The target was a late competence development ComFB family protein from Tepidibacter, and its site was a patch of helices with an adjoining loop.

Target sequence: MNELKNYMEDLVDIHLNKLLEEYKDVCKCNRCILDIKAMALNNLKPRYGVTQRGNLFIRIDESTNESNVKIISEIIKAIEKVSKNPHGGDE

The binder was an antibody Fv, numbered here sequentially along each chain.

Starting sequences: VH: EVQLQQSGVELVRAGSSVKMSCKASGYTITNYRINWVKQRPGQGLEWIGYNDPGTGSTAYNEKFKGKTTLTVDKSSSTAYMQLRSLTSEDSAVYFCARRAPGRSPRSFDYWGQGTTLTVSS VL: DIQMTQIPSSLSASLGDRVSISCRASQDISDLLNWYQQKPDGTIKLLIYFASKLISGVPSRFSGSGSGTDYSLTISNLEQEDIATYFCQQGLQYPITFGGGTKLEIK

In silico complex, binder last:
């Protein structure tokens, strides 16, 4: 079975988990985490690939410093914005 | 309020070691990283590293690995920096600084008053 | 490492003047820039974070602007208490790096 997957979601997850160790005052409830991820992803270029039967995976190039720097910067910006109105405060 | 009180002036001989302190008050120290910064006259500010009292982790600027050891005593809310094998290049003012709460981009919102170190030959 | 270059290294201005200090990063830092004031007695305080957001209690005559690699701190209506050295600092990645500082004097 083939599935379409945006691997930027995985990259954001990896970097966010590392940053949350440093960002101790940030609310880590499910809504806040999803809000942070959504906001960061909406400012990043998606990295779509197609999975195929078995464990084959279309790899993205994770080795460039510039790519990781942009991901980290968008996550930090998202943390700042969500922390102003935590828990989806617009509801 | 939040205060970082640093130990006093240090006059030491080249080749020796020194350990300076930074006592935190007015907040829960396990919630914030403590950073150390060096300032030589005319050379601006250099980041040395941090302690994370909550996780126990420590990170160092590569330039200061082998030169410095950063520790914290949670029971006294005091962070320490030890400098070893002192040379004249180590003469500077050393600051401790608190990593600001989670919304900031790794800013330092409270600073100690600085400890002046003079290394004599 | 991200290098931070401040210009000028020193600045002399009159009371009431408007002055600007330039800070350039060696790569795009996406507004993750902080500004500090160091008074003549050596005390340091944070003025601005995220390039343009003032810390509570900082006078509104201070403002920050810029994007990408180029940022500035502006002080309008200069006052005697603004005598200080000003530093920019990137918050994007470790090691944390600072600009070389700008010493502001009143002539």
């Amino acid at each position: 079975m083939n599935e379409l997957k945006n691997y930027m979601e995985d990259l954001v997850d990896i970097h966010l988990n590392k940053l949350l160790e440093e960002y101790k005052d940030v609310c880590k409830c499910n809504r806040c985490i999803l809000d942070i991820k959504a906001m960061a992803l909406n400012n990043l270029k998606p990295r779509y690939g197609v999975t195929q039967r078995g464990n084959l995976f279309i790899r993205i190039d994770e080795s460039t410093n510039e790519s990781n720097v942009k991901i980290i910067s968008e996550i930090i910006k998202a943390i700042e914005k969500v922390s102003k109105n935590p828990h989806g405060g617009d509801e | 309020e939040v205060q970082l009180q640093q130990s006093g002036v240090e006059l030491v001989r080249a080749g020796s070691s020194v350990k300076m302190s930074c006592k935190a008050s007015g907040y829960t120290i396990t919630n914030y990283r403590i950073n150390w910064v060096k300032q030589r006259p005319g050379q601006g500010l250099e980041w040395i590293g941090y302690n994370d009292p909550g996780t126990g982790s420590t990170a160092y600027n590569e330039k200061f690995k082998g030169k410095t050891t950063l520790t914290v005593d949670k029971s006294s809310s005091t962070a320490y920096m030890q400098l070893r094998s002192l040379t004249s290049e180590d003469s500077a003012v050393y600051f401790c600084a608190r990593r600001a709460p989670g919304r900031s981009p790794r800013s330092f919102d409270y600073w100690g008053q600085g400890t002046t170190l003079t290394v004599s030959s | 490492d991200i290098q931070m270059t401040q210009i000028p290294s020193s600045l002399s201005a009159s009371l009431g003047d408007r002055v600007s200090i330039s800070c350039r990063a060696s790569q795009d830092i996406s507004d993750l820039l902080n500004w500090y004031q160091q008074k003549p007695d050596g005390t340091i305080k944070l003025l601005i974070y995220f390039a343009s957001k003032l810390i509570s209690g900082v006078p509104s005559r201070f403002s920050g602007s810029g994007s990408g690699t180029d940022y500035s701190l502006t002080i309008s209506n200069l006052e005697q208490e603004d005598i200080a050295t000003y530093f920019c600092q990137q918050g994007l990645q470790y090691p944390i790096t600072f600009g070389g500082g700008t010493k502001l004097e009143i002539k």

Every structure and binding outcome below was computed from a modelled interface, not measured.

At the start, heavy-chain Arg33, Arg99 and Arg106 formed salt bridges with target Glu22, which also took a hydrogen bond from light-chain Tyr94. Heavy-chain Asp52 paired with target Lys24. Light-chain Leu32, Phe50 and Leu92 covered the target's helical surface from Val69 to Glu80, and light-chain Lys53 paired with that glutamate. This design was the first running best.

In step 1, once heavy-chain N31Y+S104R was made, the predicted interaction was about preserved. Tyr31, like the asparagine, only grazed target Lys24. Position 104 lost its backbone hydrogen bond to target Tyr23, while light-chain Ser30 gained a bond to target Ser73, perhaps in compensation. Neither substitution was kept.

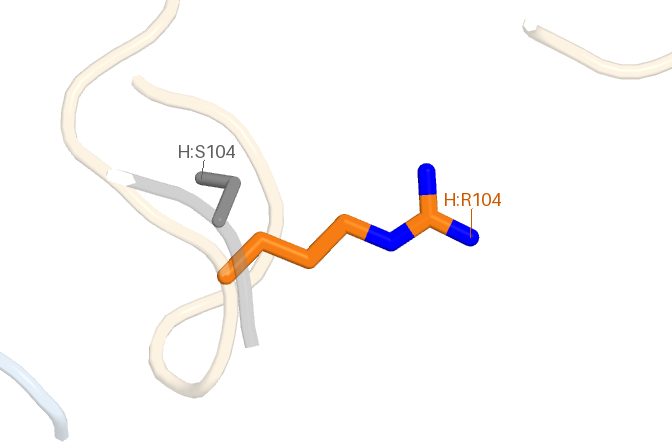
Heavy-chain S104R, with the old side chain gray and the new orange; target residues, blue in close-ups, are too distant to appear. In every panel, a dashed line is a polar contact in that particular model; the discussion ignores those that don't recur across predictions.

In step 2, taking on heavy-chain G102S and light-chain D31Y brought a large loss of predicted binding. Gly102 had sat lightly against target Tyr23, Asp25, Val26 and Ile79, and Asp31 near target Lys77. The variant could not be placed reliably. Either larger side chain may have lacked room, and both were dropped.

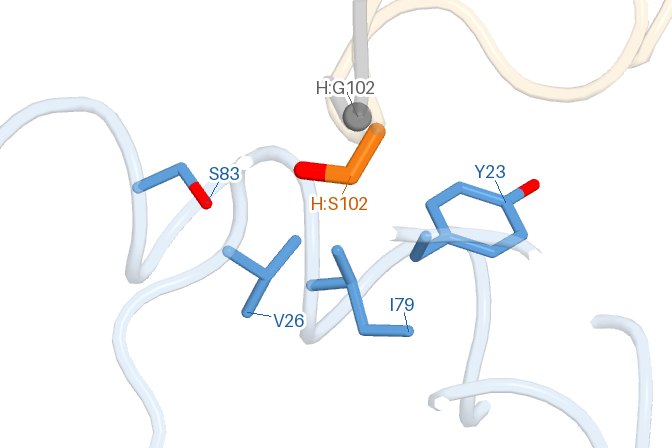
Heavy-chain G102S, laid onto the earlier pose, with target Tyr23, Val26 and Ile79.

The step 3 variant, heavy-chain D52H with light-chain D28S+S30D+D31E, showed much poorer predicted binding and was discarded. No dependable complex emerged. Histidine lacked the negative charge that had paired with target Lys24, a plausible cost, though Ser30, which had made a backbone hydrogen bond with target Lys77, changed too.

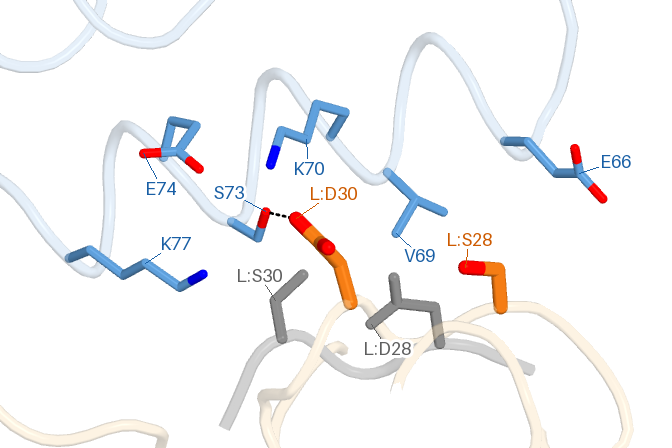
Light-chain D28S+S30D with target Val69, Ser73 and Lys77.

Applied to the running best in step 4, heavy-chain N31K was predicted to be neutral and was not kept. Lysine skimmed target Lys24 as asparagine had, suggesting a position peripheral enough to tolerate a like charge.

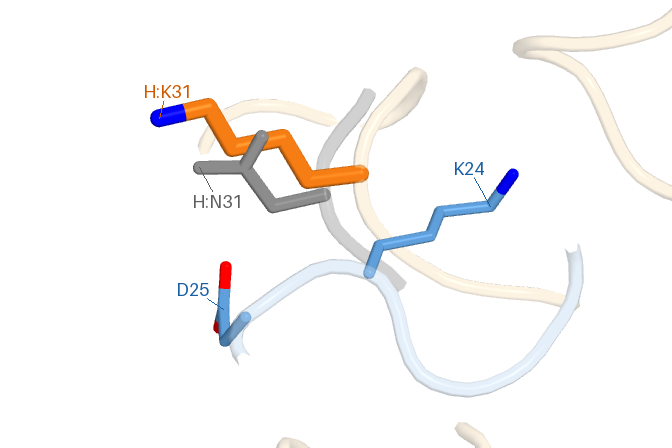
Heavy-chain N31K with target Lys24 and Asp25.

When step 5 introduced heavy-chain R99Y+S104W+R106K and light-chain F50L, predicted binding declined sharply, leaving no trustworthy pose. Tyrosine could not reproduce Arg99's salt bridge to target Glu22, and leucine offered less surface than Phe50 had laid against target Ile76, Lys77 and Glu80. The set was rejected, with no single cause isolated.

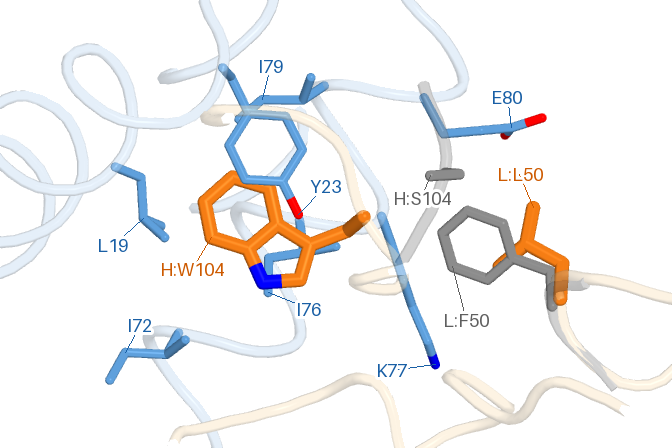
Heavy-chain S104W and light-chain F50L, laid onto the earlier pose, with target Tyr23, Ile76, Lys77 and Glu80.

Once heavy-chain D52E+P101G+R106M and light-chain Q27F were made in step 6, the predicted interaction was badly undermined and its geometry uncertain. Methionine removed a charge that had paired with target Glu22, glycine may have loosened the loop, and the longer glutamate may have fitted target Lys24 less well. None was retained.

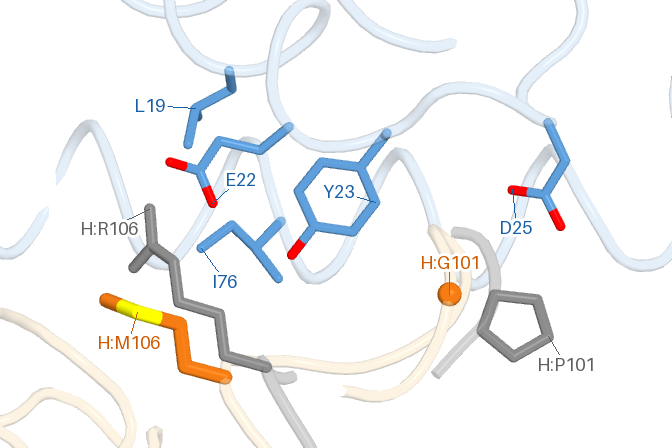
Heavy-chain P101G+R106M with target Glu22, Tyr23 and Asp25.

In step 7, the result of heavy-chain Y32K+R33G was a loss of predicted binding, so the starting design stood. The variant had no convincing placement. Glycine removed the side chain that had both covered and paired with target Glu22, while Lys32 may have been repelled by target Lys24.

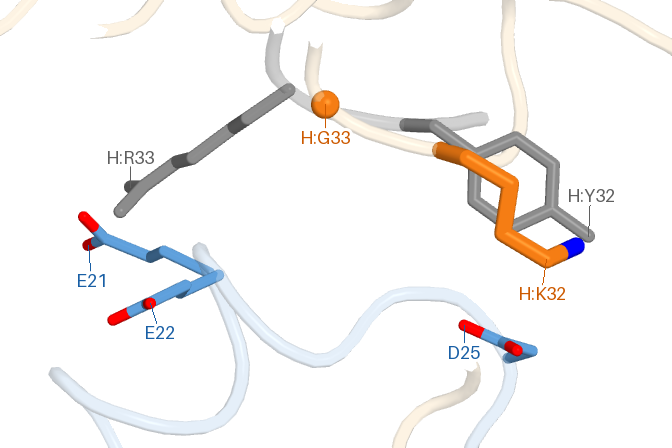
Heavy-chain Y32K+R33G with target Glu21, Glu22 and Asp25.

The step 8 variant, heavy-chain N31K+Y32F+R33Y with light-chain D31E, showed better predicted binding and became the running best. Heavy-chain Lys31 still only brushed target Lys24, but Phe32 now rested against target Asp25. Tyr33 kept the packing against target Glu22 without the salt bridge, suggesting that charge was dispensable at that position. Light-chain Glu31, a methylene longer than aspartate, reached target Lys77 to form a salt bridge, and neighbouring Ser30 gained a hydrogen bond to target Ser73. The credit belonged to the set as a whole.

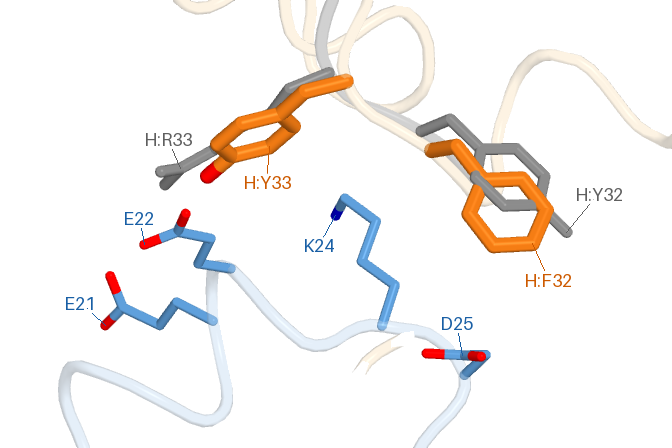
Heavy-chain Y32F+R33Y with target Glu22, Lys24 and Asp25.

Applied in step 9, heavy-chain R106H with light-chain F50W strongly disfavored predicted binding and was dropped. No reliable pose was found. Histidine, short and mostly neutral, was probably a poor replacement for arginine at target Glu22, and tryptophan may have crowded the helix around target Ile76.

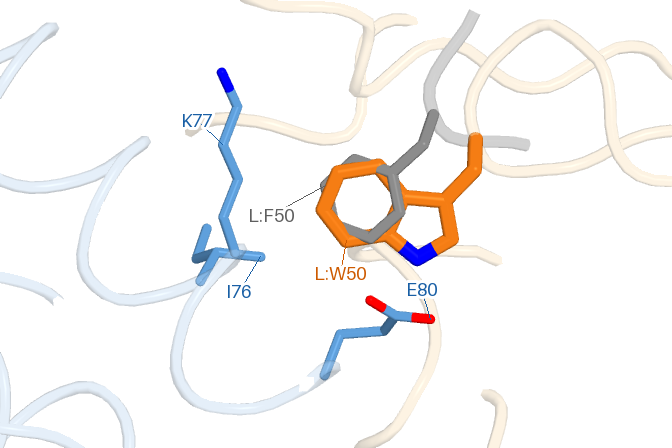
Light-chain F50W with target Ile76, Lys77 and Glu80.

When heavy-chain R106P was introduced alone in step 10, predicted binding fell steeply and the complex became ill-defined. Arg106 therefore stayed. Every variant replacing it had fared badly, consistent with a need for its salt bridge to target Glu22, although proline could also have distorted the loop.

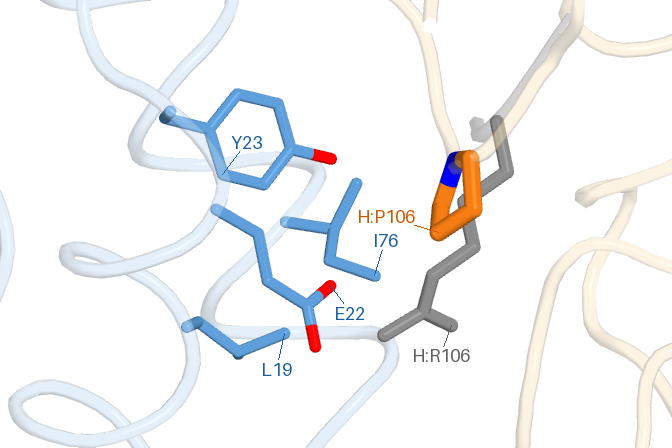
Heavy-chain R106P with target Leu19, Glu22, Tyr23 and Ile76.

Once heavy-chain Y33H and light-chain D28T+S30E+E31Q were made in step 11, the predicted interaction was weakened, and the set was discarded. His33 still lay against target Glu22, but heavy-chain Arg106 lost its packing there. Light-chain Glu30 traded hydrogen bonds with target Ser73 and Lys77 for packing against Val69 and Ser73, and neutral Gln31 gave up the bridge to target Lys77. These polar losses plausibly outweighed the new packing.

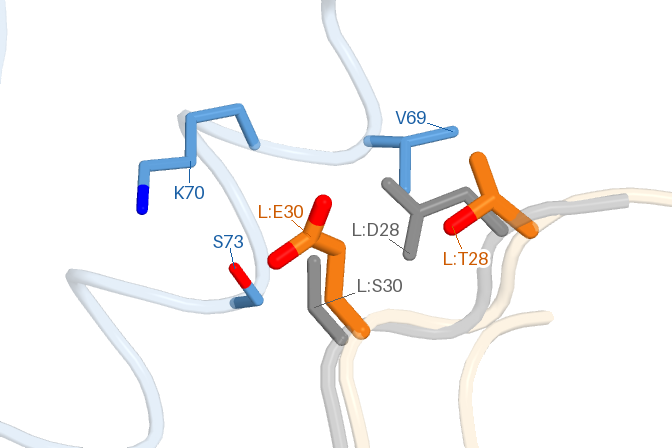
Light-chain D28T+S30E with target Val69, Lys70 and Ser73.

In step 12, taking on heavy-chain R103G brought a large improvement in predicted binding and a new running best. Arginine had pressed against target Glu80 and Ser83, whereas glycine made only glancing contact with target Tyr23, Val26, Ile76, Ile79 and Glu80. Light-chain Tyr49 gained a hydrogen bond to target Glu80. Removing a long, charged side chain probably let the loop settle beside this largely hydrophobic patch and opened access to the glutamate. An existing contact was evidently not always worth keeping.

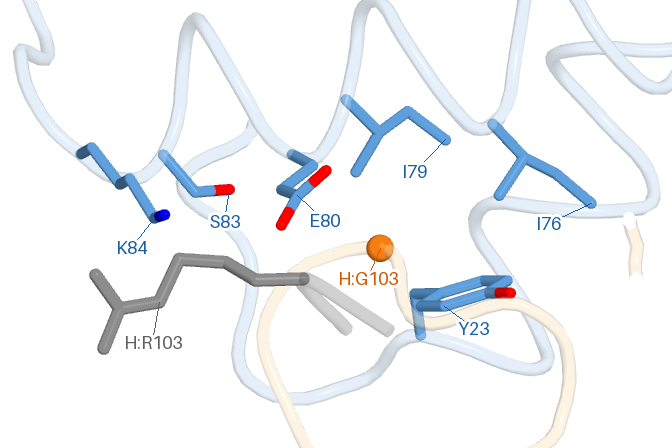
Heavy-chain R103G with target Tyr23, Ile76, Ile79, Glu80 and Ser83.

The light-chain Y94W variant of step 13 showed essentially unchanged predicted binding. Tryptophan, also an aromatic hydrogen-bond donor, reproduced tyrosine's bond and packing with target Glu22, though heavy-chain Arg99 lost its packing there. Tyr94 was retained.

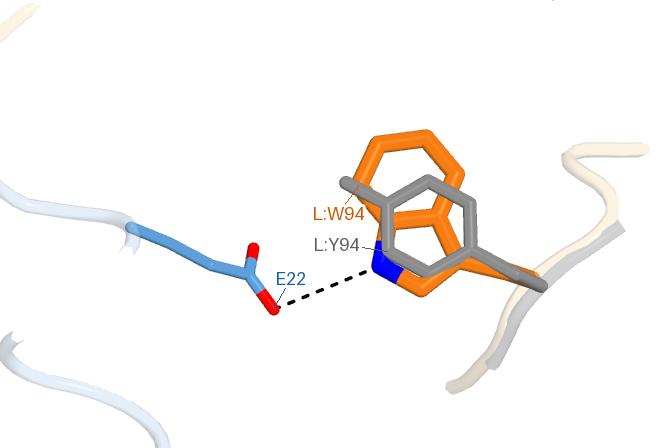
Light-chain Y94W with target Glu22.

Applied in step 14, heavy-chain T55D+S104Y favored predicted binding and was carried forward. Asp55 held no steady contact, and Tyr104 lost serine's backbone hydrogen bond, merely brushing target Tyr23 and Ile76. Their own contacts thus did not explain the gain. Elsewhere, heavy-chain Arg99 gained a hydrogen bond to the backbone of target Glu22, and heavy-chain Asp52 lost packing against target Lys24. Light-chain Ser30 met target Val69, and light-chain Phe50 exchanged target Glu80 for Ser73. The interface may have shifted into a better fit.

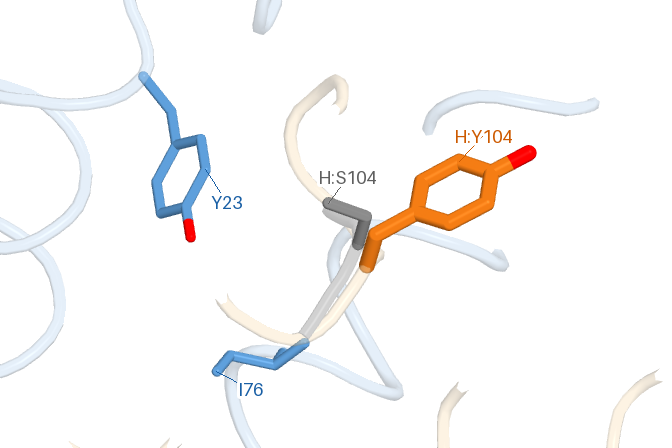
Heavy-chain S104Y with target Tyr23 and Ile76.

When heavy-chain A100L was introduced in step 15, predicted binding declined, so alanine stayed. It had lightly touched target Tyr23, whereas leucine found no lasting partner. Neighbouring Arg99 lost its salt bridge and packing with target Glu22, and light-chain Phe50 lost its packing against target Ser73, suggesting that the added bulk displaced the loop.

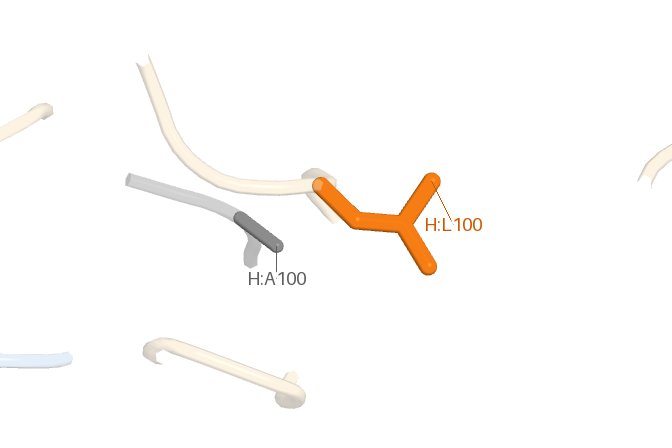
Heavy-chain A100L, with no target residue near enough to be drawn.

The best design overall came from step 14 and was predicted to bind far better than the start. It carried heavy-chain N31K+Y32F+R33Y+T55D+R103G+S104Y and light-chain D31E.

Final sequences: VH: EVQLQQSGVELVRAGSSVKMSCKASGYTITKFYINWVKQRPGQGLEWIGYNDPGDGSTAYNEKFKGKTTLTVDKSSSTAYMQLRSLTSEDSAVYFCARRAPGGYPRSFDYWGQGTTLTVSS VL: DIQMTQIPSSLSASLGDRVSISCRASQDISELLNWYQQKPDGTIKLLIYFASKLISGVPSRFSGSGSGTDYSLTISNLEQEDIATYFCQQGLQYPITFGGGTKLEIK

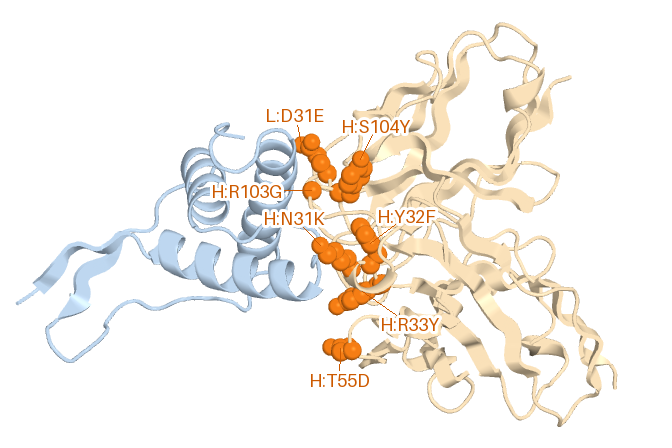
The final complex, with the target pale blue, the binder pale orange and side chains changed from the start as orange spheres.

Taken together, the predictions favored a binder that surrounded target Glu22 with arginines at heavy-chain 99 and 106 and aromatic rings at heavy-chain 33 and light-chain 94. They favored complementary charges elsewhere: heavy-chain Asp52 for target Lys24, light-chain Glu31 for target Lys77, and light-chain Lys53, joined by a hydrogen bond from Tyr49, for target Glu80. Hydrophobic light-chain Leu32, Phe50 and Leu92 covered the helix.

In the heavy-chain CDR3 loop, they favored small residues at 100 and especially 103, and possibly glycine at 102, while 104 accommodated tyrosine. The changes to avoid were replacing heavy-chain Arg106, adding bulk at those small positions and, on evidence from combined substitutions only, stripping the side chain from heavy-chain 33 or removing the acids that faced the target's lysines.